Designing a minibinder against Mycoplasma mobile adenylate kinase

The target is adenylate kinase from Mycoplasma mobile: MIRNLIFLGAPGSGKGSTALEISTKYDIEHISTGEIFRNEIKNKTPLGLKVAEIVNDGKYVPDELTNQIVLKKLKELKQENKKFILDGYPRTLNQAMFLSSVLDEKILAVLLEVPTNLIIERLSFRRICPICKSIYHLKYNPSKKGEFCENHLENLTKIEARQDDSEESIKKRLKIYNEETKPMIDYYKKNQSLVVINSEESVKKVASLVIKKVFND

The starting minibinder has this sequence: MKLTEKEIRQIAYRKLQEEMNKYYEERDAFLKEKGPNKPSEPFLKESAEKQEGFWEKFQGIQEELEKQ

Predicted complex (target, then binder):
């Protein structure tokens, strides 16, 4: 039976891709808080203008505002009788307790685990065309044109590593993840609402494992 | 009238909301002043203890309301 889910996982764990794969095949909506913020800002909604101002001032978006944006989306989905996968929320105990206070039933958290060395490999081999922004991976999705973007037939454009995908930057991002996400993992574990899924395999295989584990209980 | 499980969670959250908001606002301000990286080990221990305390209060309030 389809149910509401939270996805947890480190950068490079594939949680966004896995959530998208599931939402493509099932009547369940992938809610990425990053995309909700971007859409609110793009559409110049009252909440979007407030988020843009806070981010432009170099500040963290406060939990109260994040909770309002998420609640707005959850209410829309409830009226449509749609289930959801939350990605990137909750990120604090305050957000997690707020979410618990607005949901009719307990929500299940799915932790996608990947060994650190594989995360480093996944992110450090990622390449992006500086012109069209197409994304490649030197091992798992290489360009058919070698070190060049497939989309620039007249002028070869070399695909580039992201500045924040160096091993040093990846380790910093993992440290931030551990400090910010581990309390959420512990919270859902203590509430007996945590399922751990090995996310080393392909997105399609991982999505199948999630479906088997959480929809057929 | 008996409270639903959702109403119990709502009441418990509301009782803690102001204290949690104050804590996280102060924590965010401290982290901004010190930079986004490298919180000290004593800070991490205090943060973990505070968060554990909020969890315990949240559960305890719910348990008390369930007795009524």
């Amino acid at each position: 039976m389809i149910r509401n889910l939270i996805f947890l996982g480190a950068p490079g764990s594939g949680k966004g891709s896995t959530a998208l794969e599931i939402s493509t095949k099932y009547d369940i909506e992938h809610i990425s808080t990053g995309e909700i913020f971007r859409n609110e800002i793009k559409n110049k909604t009252p909440l979007g203008l407030k988020v843009a101002e806070i981010v432009n001032d170099g500040k963290y978006v406060p939990d109260e505002l994040t909770n309002q944006i998420v609640l707005k989306k959850l209410k829309e989905l409830k009226q449509e009788n749609k289930k959801f996968i939350l990605d990137g929320y909750p990120r604090t105990l305050n957000q997690a307790m707020f979410l618990s206070s607005v949901l009719d039933e307990k929500i299940l958290a799915v932790l996608l685990e990947v060994p650190t060395n594989l995360i480093i490999e996944r992110l450090s081999f990622r390449r992006i065309c500086p012109i069209c922004k197409s994304i490649y991976h030197l091992k798992y999705n290489p360009s058919k044109k070698g070190e060049f973007c497939e989309n620039h037939l007249e002028n070869l454009t070399k695909i580039e590593a992201r500045q924040d995908d160096s091993e040093e930057s990846i380790k910093k991002r993992l440290k931030i993840y551990n400090e910010e996400t581990k309390p959420m993992i512990d919270y859902y574990k203590k509430n007996q609402s945590l399922v751990v899924i090995n996310s080393e395999e392909s997105v399609k295989k991982v999505a199948s494992l999630v479906i088997k584990k959480v929809f057929n209980d | 009238m008996k409270l639903t499980e959702k109403e119990i969670r709502q009441i418990a959250y509301r009782k803690l909301q102001e204290e949690m908001n104050k804590y996280y606002e102060e924590r965010d301000a401290f982290l901004k002043e010190k930079g986004p990286n490298k919180p000290s080990e004593p800070f991490l221990k205090e943060s973990a203890e505070k968060q554990e305390g909020f969890w315990e209060k949240f559960q305890g309030i719910q348990e008390e309301l369930e007795k009524q």

Every structure and outcome here comes from computational prediction, with nothing measured in an experiment.

What happens with W55M, in the binder's second helix? The design comes out far behind the starting sequence in the prediction. W55 rests against the target's Y187 and K190, and with methionine there the binder can no longer be placed reliably. In this starting context at least, the broad ring seems to supply support that a flexible chain does not. The starting sequence remains the current lead.

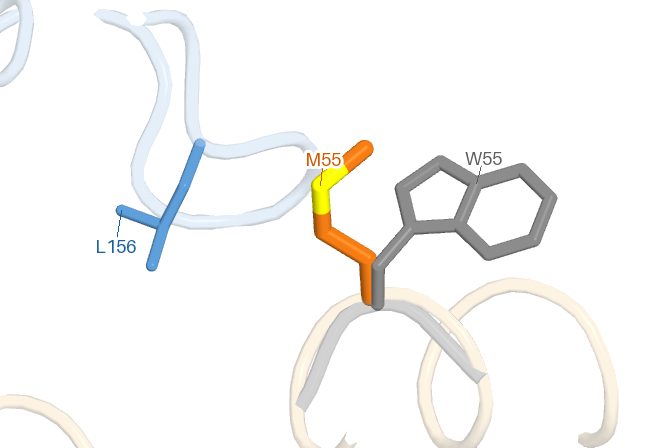
W55M near target L156, with the earlier binder overlaid on the new pose, the old side chain in gray, the new one in orange and the target in blue. These views use one predicted model apiece and draw its polar contacts as dashes; the discussion ignores those that don't recur across predictions.

How does Q10N, in the first helix, compare? It falls behind. Both amides hydrogen bond to the backbone of target S101, but only the longer glutamine also packs against that residue. The lost reach may explain the drop, although contacts also change elsewhere.

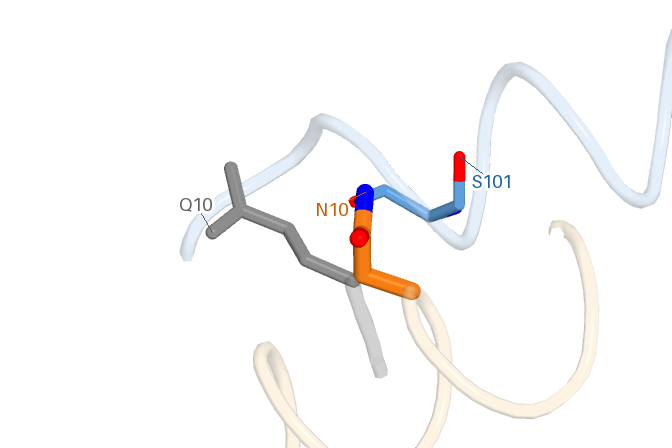
Q10N beside target S101.

What does R9V do in the same helix? The prediction puts it far behind. R9 hydrogen bonds to the target backbone at S100 and L103, and also bonds to and leans on the S100 side chain. The valine design has no dependable placement, probably because a short hydrocarbon cannot replace arginine's reach and hydrogen bond donors.

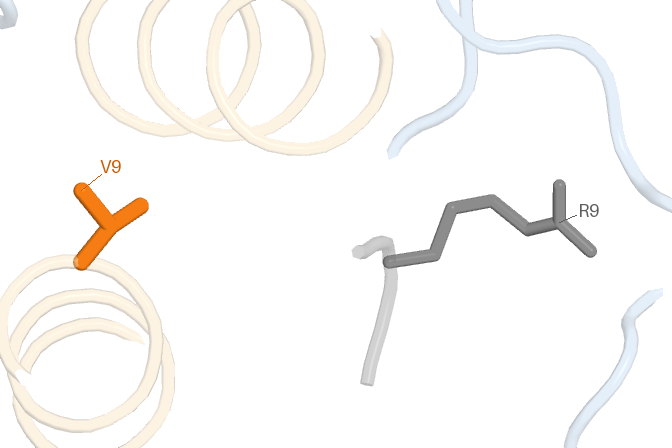
R9V, with the earlier binder overlaid on the new pose.

What if K6L, K38D and W55L are made together? This design also lands far behind, and its position on the target is uncertain. In the current lead, K6 forms a salt bridge with target D104, W55 lies against target Y187 and K190, and the loop residue K38 has no consistent partner. The two interface substitutions are the likelier causes, but their effects cannot be separated here.

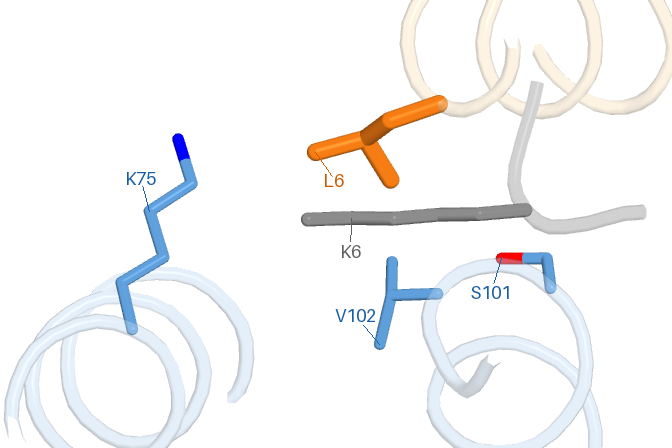
K6L near target K75, S101 and V102, with the earlier binder overlaid on the new pose.

How does the second helix respond to Q51Y? The design comes out behind. Tyrosine keeps glutamine's packing against target L93 and P183 and adds a hydrogen bond to the P183 backbone. On the other helix, however, binder N21 loses its bond to target E64, and binder Y24 leaves target T92 and N94. Accommodating the ring may cost more elsewhere than it gains locally.

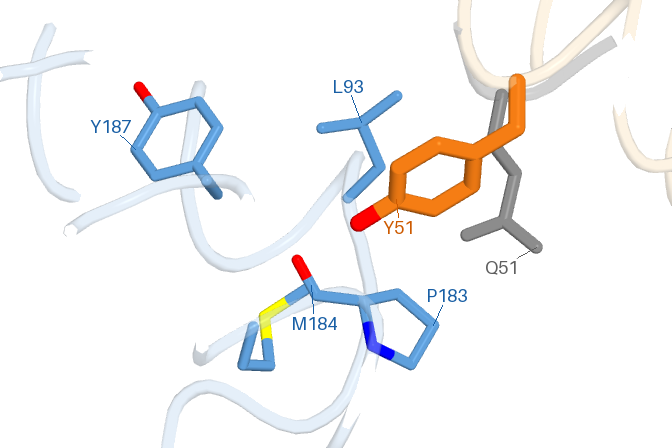
Q51Y with target L93, P183, M184 and Y187.

What comes of combining F30H, K32R and P36A, late in the first helix and in the adjoining loop? The design comes out ahead and becomes the current lead, carrying all three forward. Where K32 only grazes target G58 and K59, R32 hydrogen bonds to the G58 backbone and lies against K59. Position 30 has no lasting target contact either way, and A36, like the proline, only brushes the surface. Arginine's ability to donate bonds to an exposed loop backbone is a plausible explanation, though K32R is not tested alone.

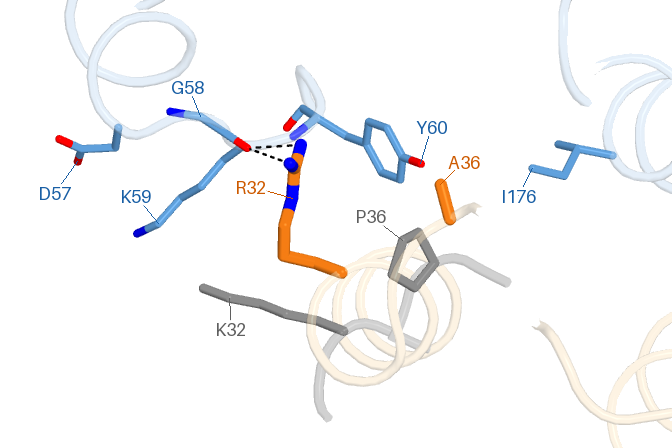
K32R and P36A with target D57, G58, K59, Y60 and I176.

Where does Y13I, in the first helix, leave the binder? It ends up behind the current lead. Y13 hydrogen bonds to target N94 while its ring covers M97, F98 and S101. Isoleucine touches M97, S100 and S101, but loses N94 and F98, and the binder shifts. This patch appears to suit a broad ring with a polar tip.

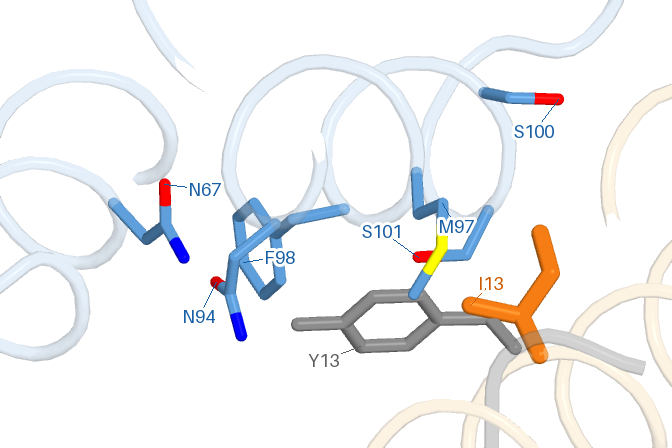
Y13I among target N67, N94, M97, F98, S100 and S101.

What about N37F, in the binder's loop? It moves ahead in the prediction and joins the current lead. Asparagine rests against target K172, while phenylalanine reaches both K172 and I176. The gain plausibly comes from laying a nonpolar ring over isoleucine and the hydrocarbon part of lysine.

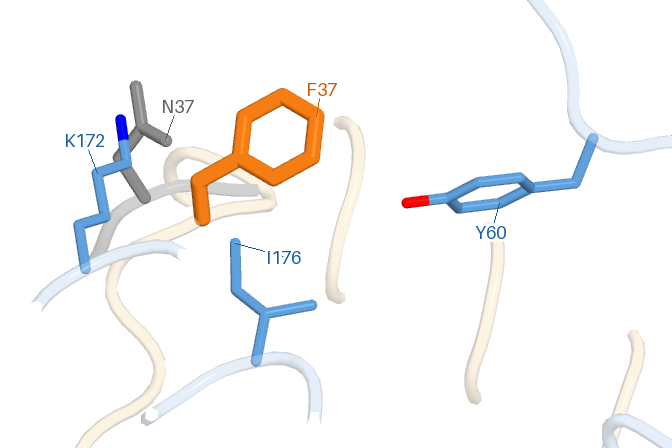
N37F with target Y60, K172 and I176.

What is the effect of D28N, in the first helix? The design drops far behind. In the current lead, D28 sits against target Y60 and forms a salt bridge with R91. Asparagine is nearly the same size and keeps the Y60 contact, but has no charge to pair with R91. That suggests the charge matters here, although binder Q51, E52 and W55 also lose contacts with target P183 or K190, so the bridge may be only part of the story.

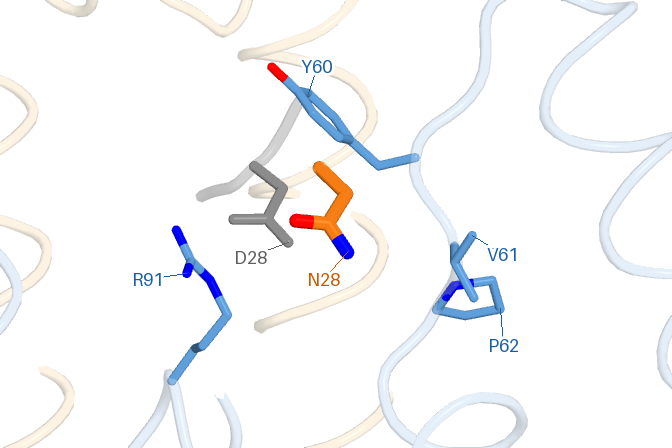
D28N beside target Y60, V61, P62 and R91.

How does K6L fare on its own? It comes out far behind. Near the start of the first helix, K6 lies along target V102 and L103 and pairs with D104. Leucine still touches S101, V102 and D104, but cannot form the salt bridge, and binder R9 loses a hydrogen bond to target S100. Lysine's charge seems worth keeping despite the target's nearby K78.

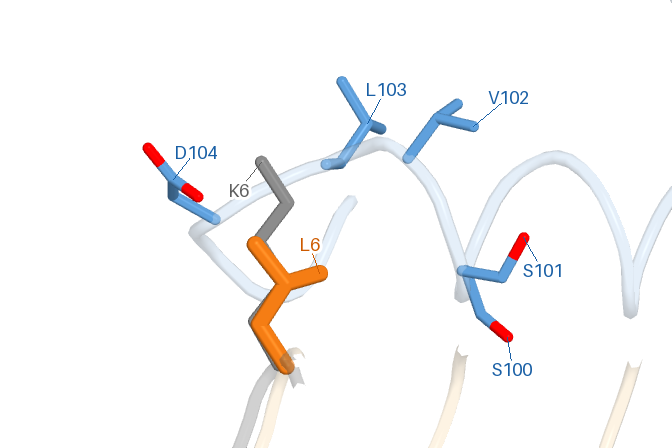
K6L alongside target S100, S101, V102, L103 and D104.

What does W55F do to the second helix? It edges slightly ahead and is kept in the current lead. Phenylalanine preserves tryptophan's packing against target Y187 and K190, and binder F58 now reaches Y187 too. The smaller ring may let its neighbour settle against the target.

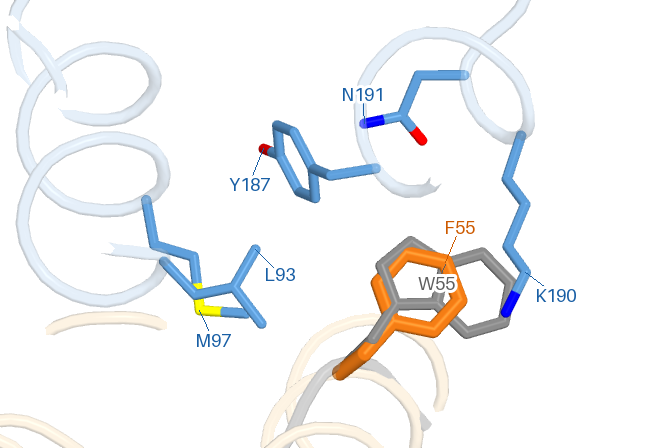
W55F with target L93, M97, Y187, K190 and N191.

And L44F, earlier in that helix? The design is about level with the current lead and is not adopted. Leucine and phenylalanine both rest on target E179, so the ring finds no new partner. Nearby, binder F37 trades target I176 for Y60, with no evident net benefit.

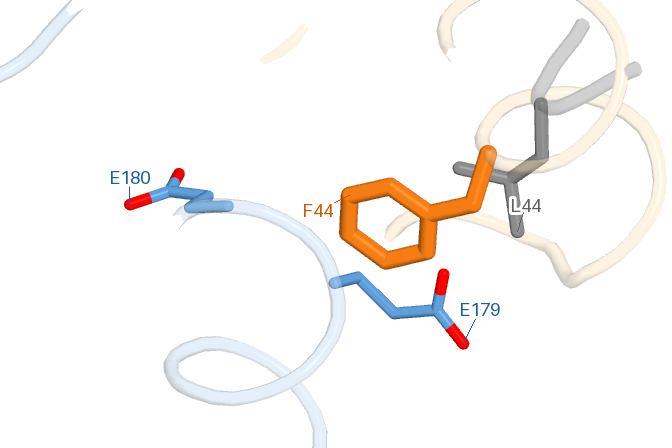
L44F near target E179 and E180.

What follows from Q59F, farther along the second helix? The prediction is essentially unchanged, so the current lead stands. Glutamine only skims target N191, whereas phenylalanine packs against Y187, K190 and N191. The contacts do not explain why this extra packing brings no gain.

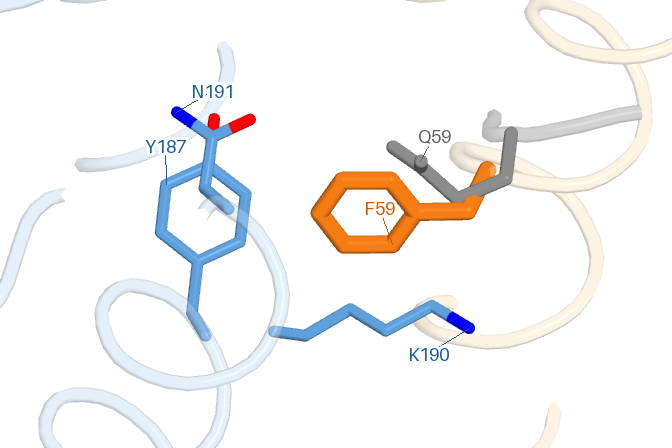
Q59F with target Y187, K190 and N191.

How do F37N, L44F and F55M behave together? They roughly tie with the current lead and are set aside. Position 37 moves from target I176 to K172, F44 stays on E179, and M55 keeps Y187 and K190 while adding D186. Methionine is thus tolerated at position 55 here, in contrast to the starting binder. The other substitutions made since then may leave the interface less dependent on a ring at that spot.

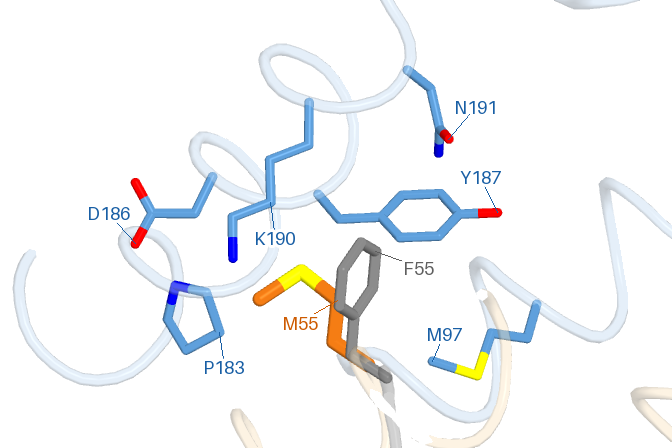
F55M with target M97, P183, D186, Y187, K190 and N191.

What if L44F and F55M are joined by Q59F instead? This design also comes out about even, leaving the current lead in place. F44 again meets target E179, M55 lies against L93, D186 and Y187, and F59 covers Y187, K190 and N191. Binder D28 loses its salt bridge to target R91, but also its proximity to the like-charged D63. Gains and losses may be cancelling.

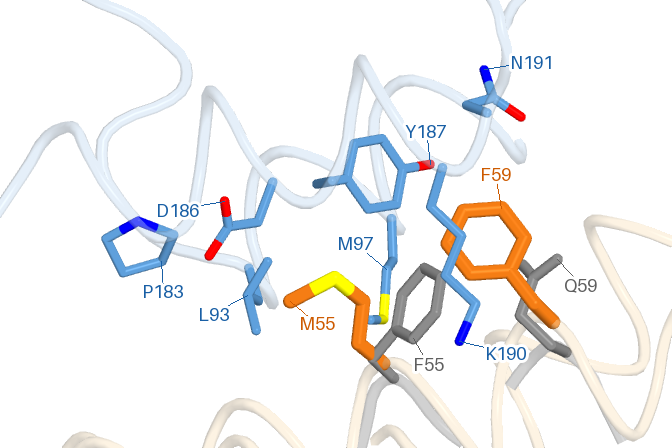
F55M and Q59F with target L93, D186, Y187, K190 and N191.

Where do R9S, F37V and P39H take the design? It falls far behind, with no reliable placement on the target. Serine lacks the length R9 uses to reach the backbone of target S100 and L103, and valine offers less surface than F37 presents to target I176. The loop's P39 has only a glancing contact with target E179 to lose. The result echoes R9V, although either loop substitution could contribute.

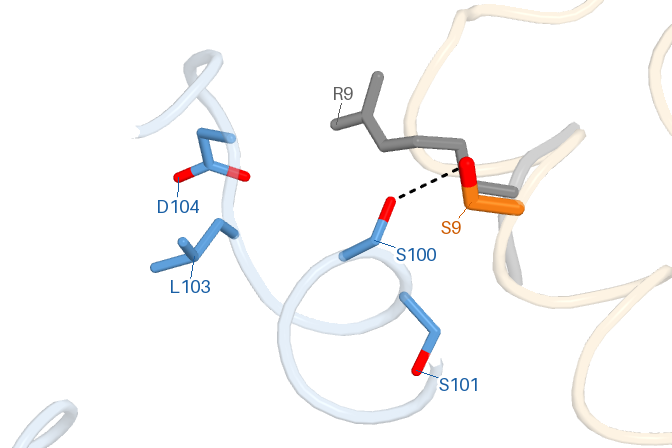
R9S near target S100, S101, L103 and D104.

What happens with Y13F, D28E and Q51E? The prediction places this combination far behind. F13 keeps the ring packing but lacks the hydroxyl that bonds to target N94. E28 retains its negative charge, yet loses the salt bridge to target R91 and most of its contact with Y60, while E51 stays against target L93. Binder Y24 also leaves target T92 and N94. No single cause is isolated, but even conservative substitutions can apparently upset the geometry of polar contacts.

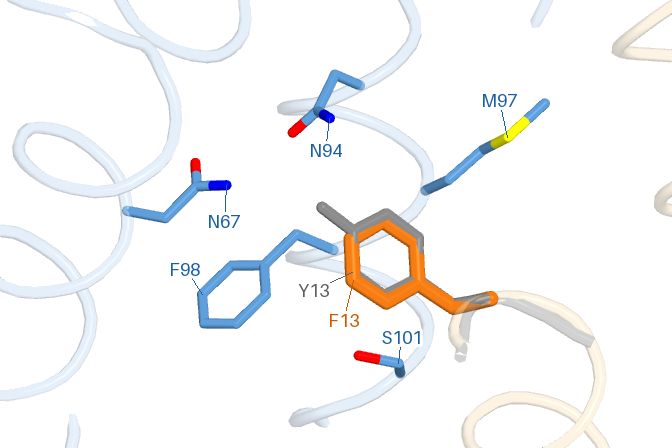
Y13F among target N67, N94, M97, F98 and S101.

How do Q10H, M20S and F54I compare with the current lead? They come out far behind. H10 loses glutamine's hydrogen bond to the backbone of target S101. S20 bonds to target N94 but gives up methionine's packing on N94 and M97, while I54 makes fuller contact with M97 than F54 does. Binder Y13 and N21 both lose their bonds to N94, so disruption along the first helix probably outweighs the new contacts.

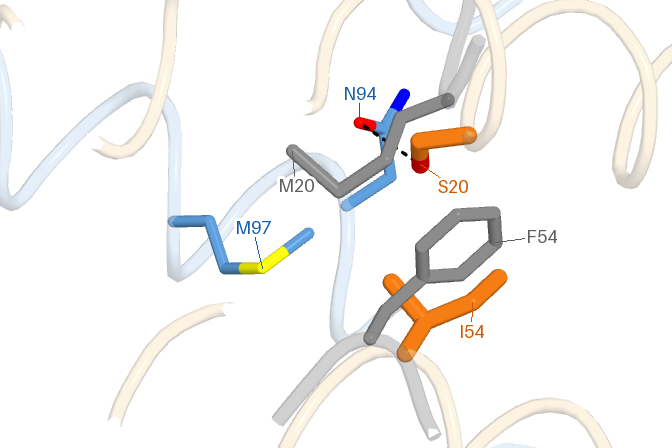
M20S and F54I with target N94 and M97.

The best design overall carries F30H, K32R, P36A, N37F and W55F. It comes out far ahead of the start in the prediction, with a confidently modelled interface, and has this sequence: MKLTEKEIRQIAYRKLQEEMNKYYEERDAHLREKGAFKPSEPFLKESAEKQEGFFEKFQGIQEELEKQ

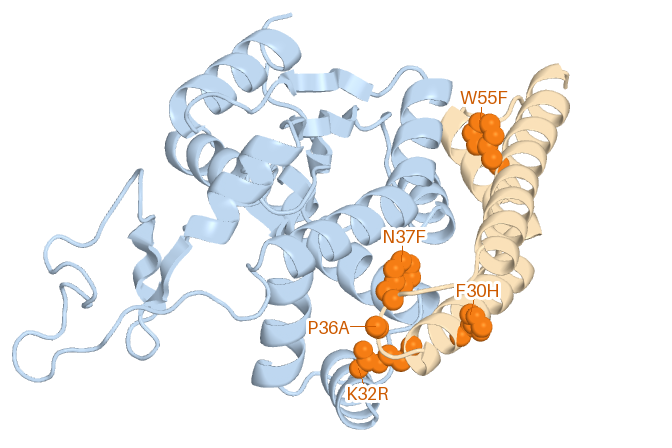
The final complex, with the target in pale blue, the binder in pale orange and the side chains that differ from the start as orange spheres.

Against this target, the predictions favor a first helix with polar side chains of the appropriate reach: lysine at binder position 6 for target D104, arginine at 9 for the S100 and L103 backbone, and glutamine at 10 for S101. They favor tyrosine at 13, which joins binder M20, N21 and Y24 around the target's N94 and M97 patch, and aspartate at 28 beside target Y60 and R91. Arginine at 32 appears to suit the backbone of target G58, though its evidence comes from a combined design.

In the loop and second helix, the predicted preference is for nonpolar packing, with phenylalanine at 37 near target I176 and, by a slight margin over tryptophan, at 55 against target Y187 and K190. These positions are more forgiving in some combinations, while added rings at 44 and 59 bring no clear benefit. The predictions argue against shortening binder residues 9 or 10, removing the charge at 6 or 28, replacing the ring at 13 with a branched chain, or placing a bulky tyrosine at 51.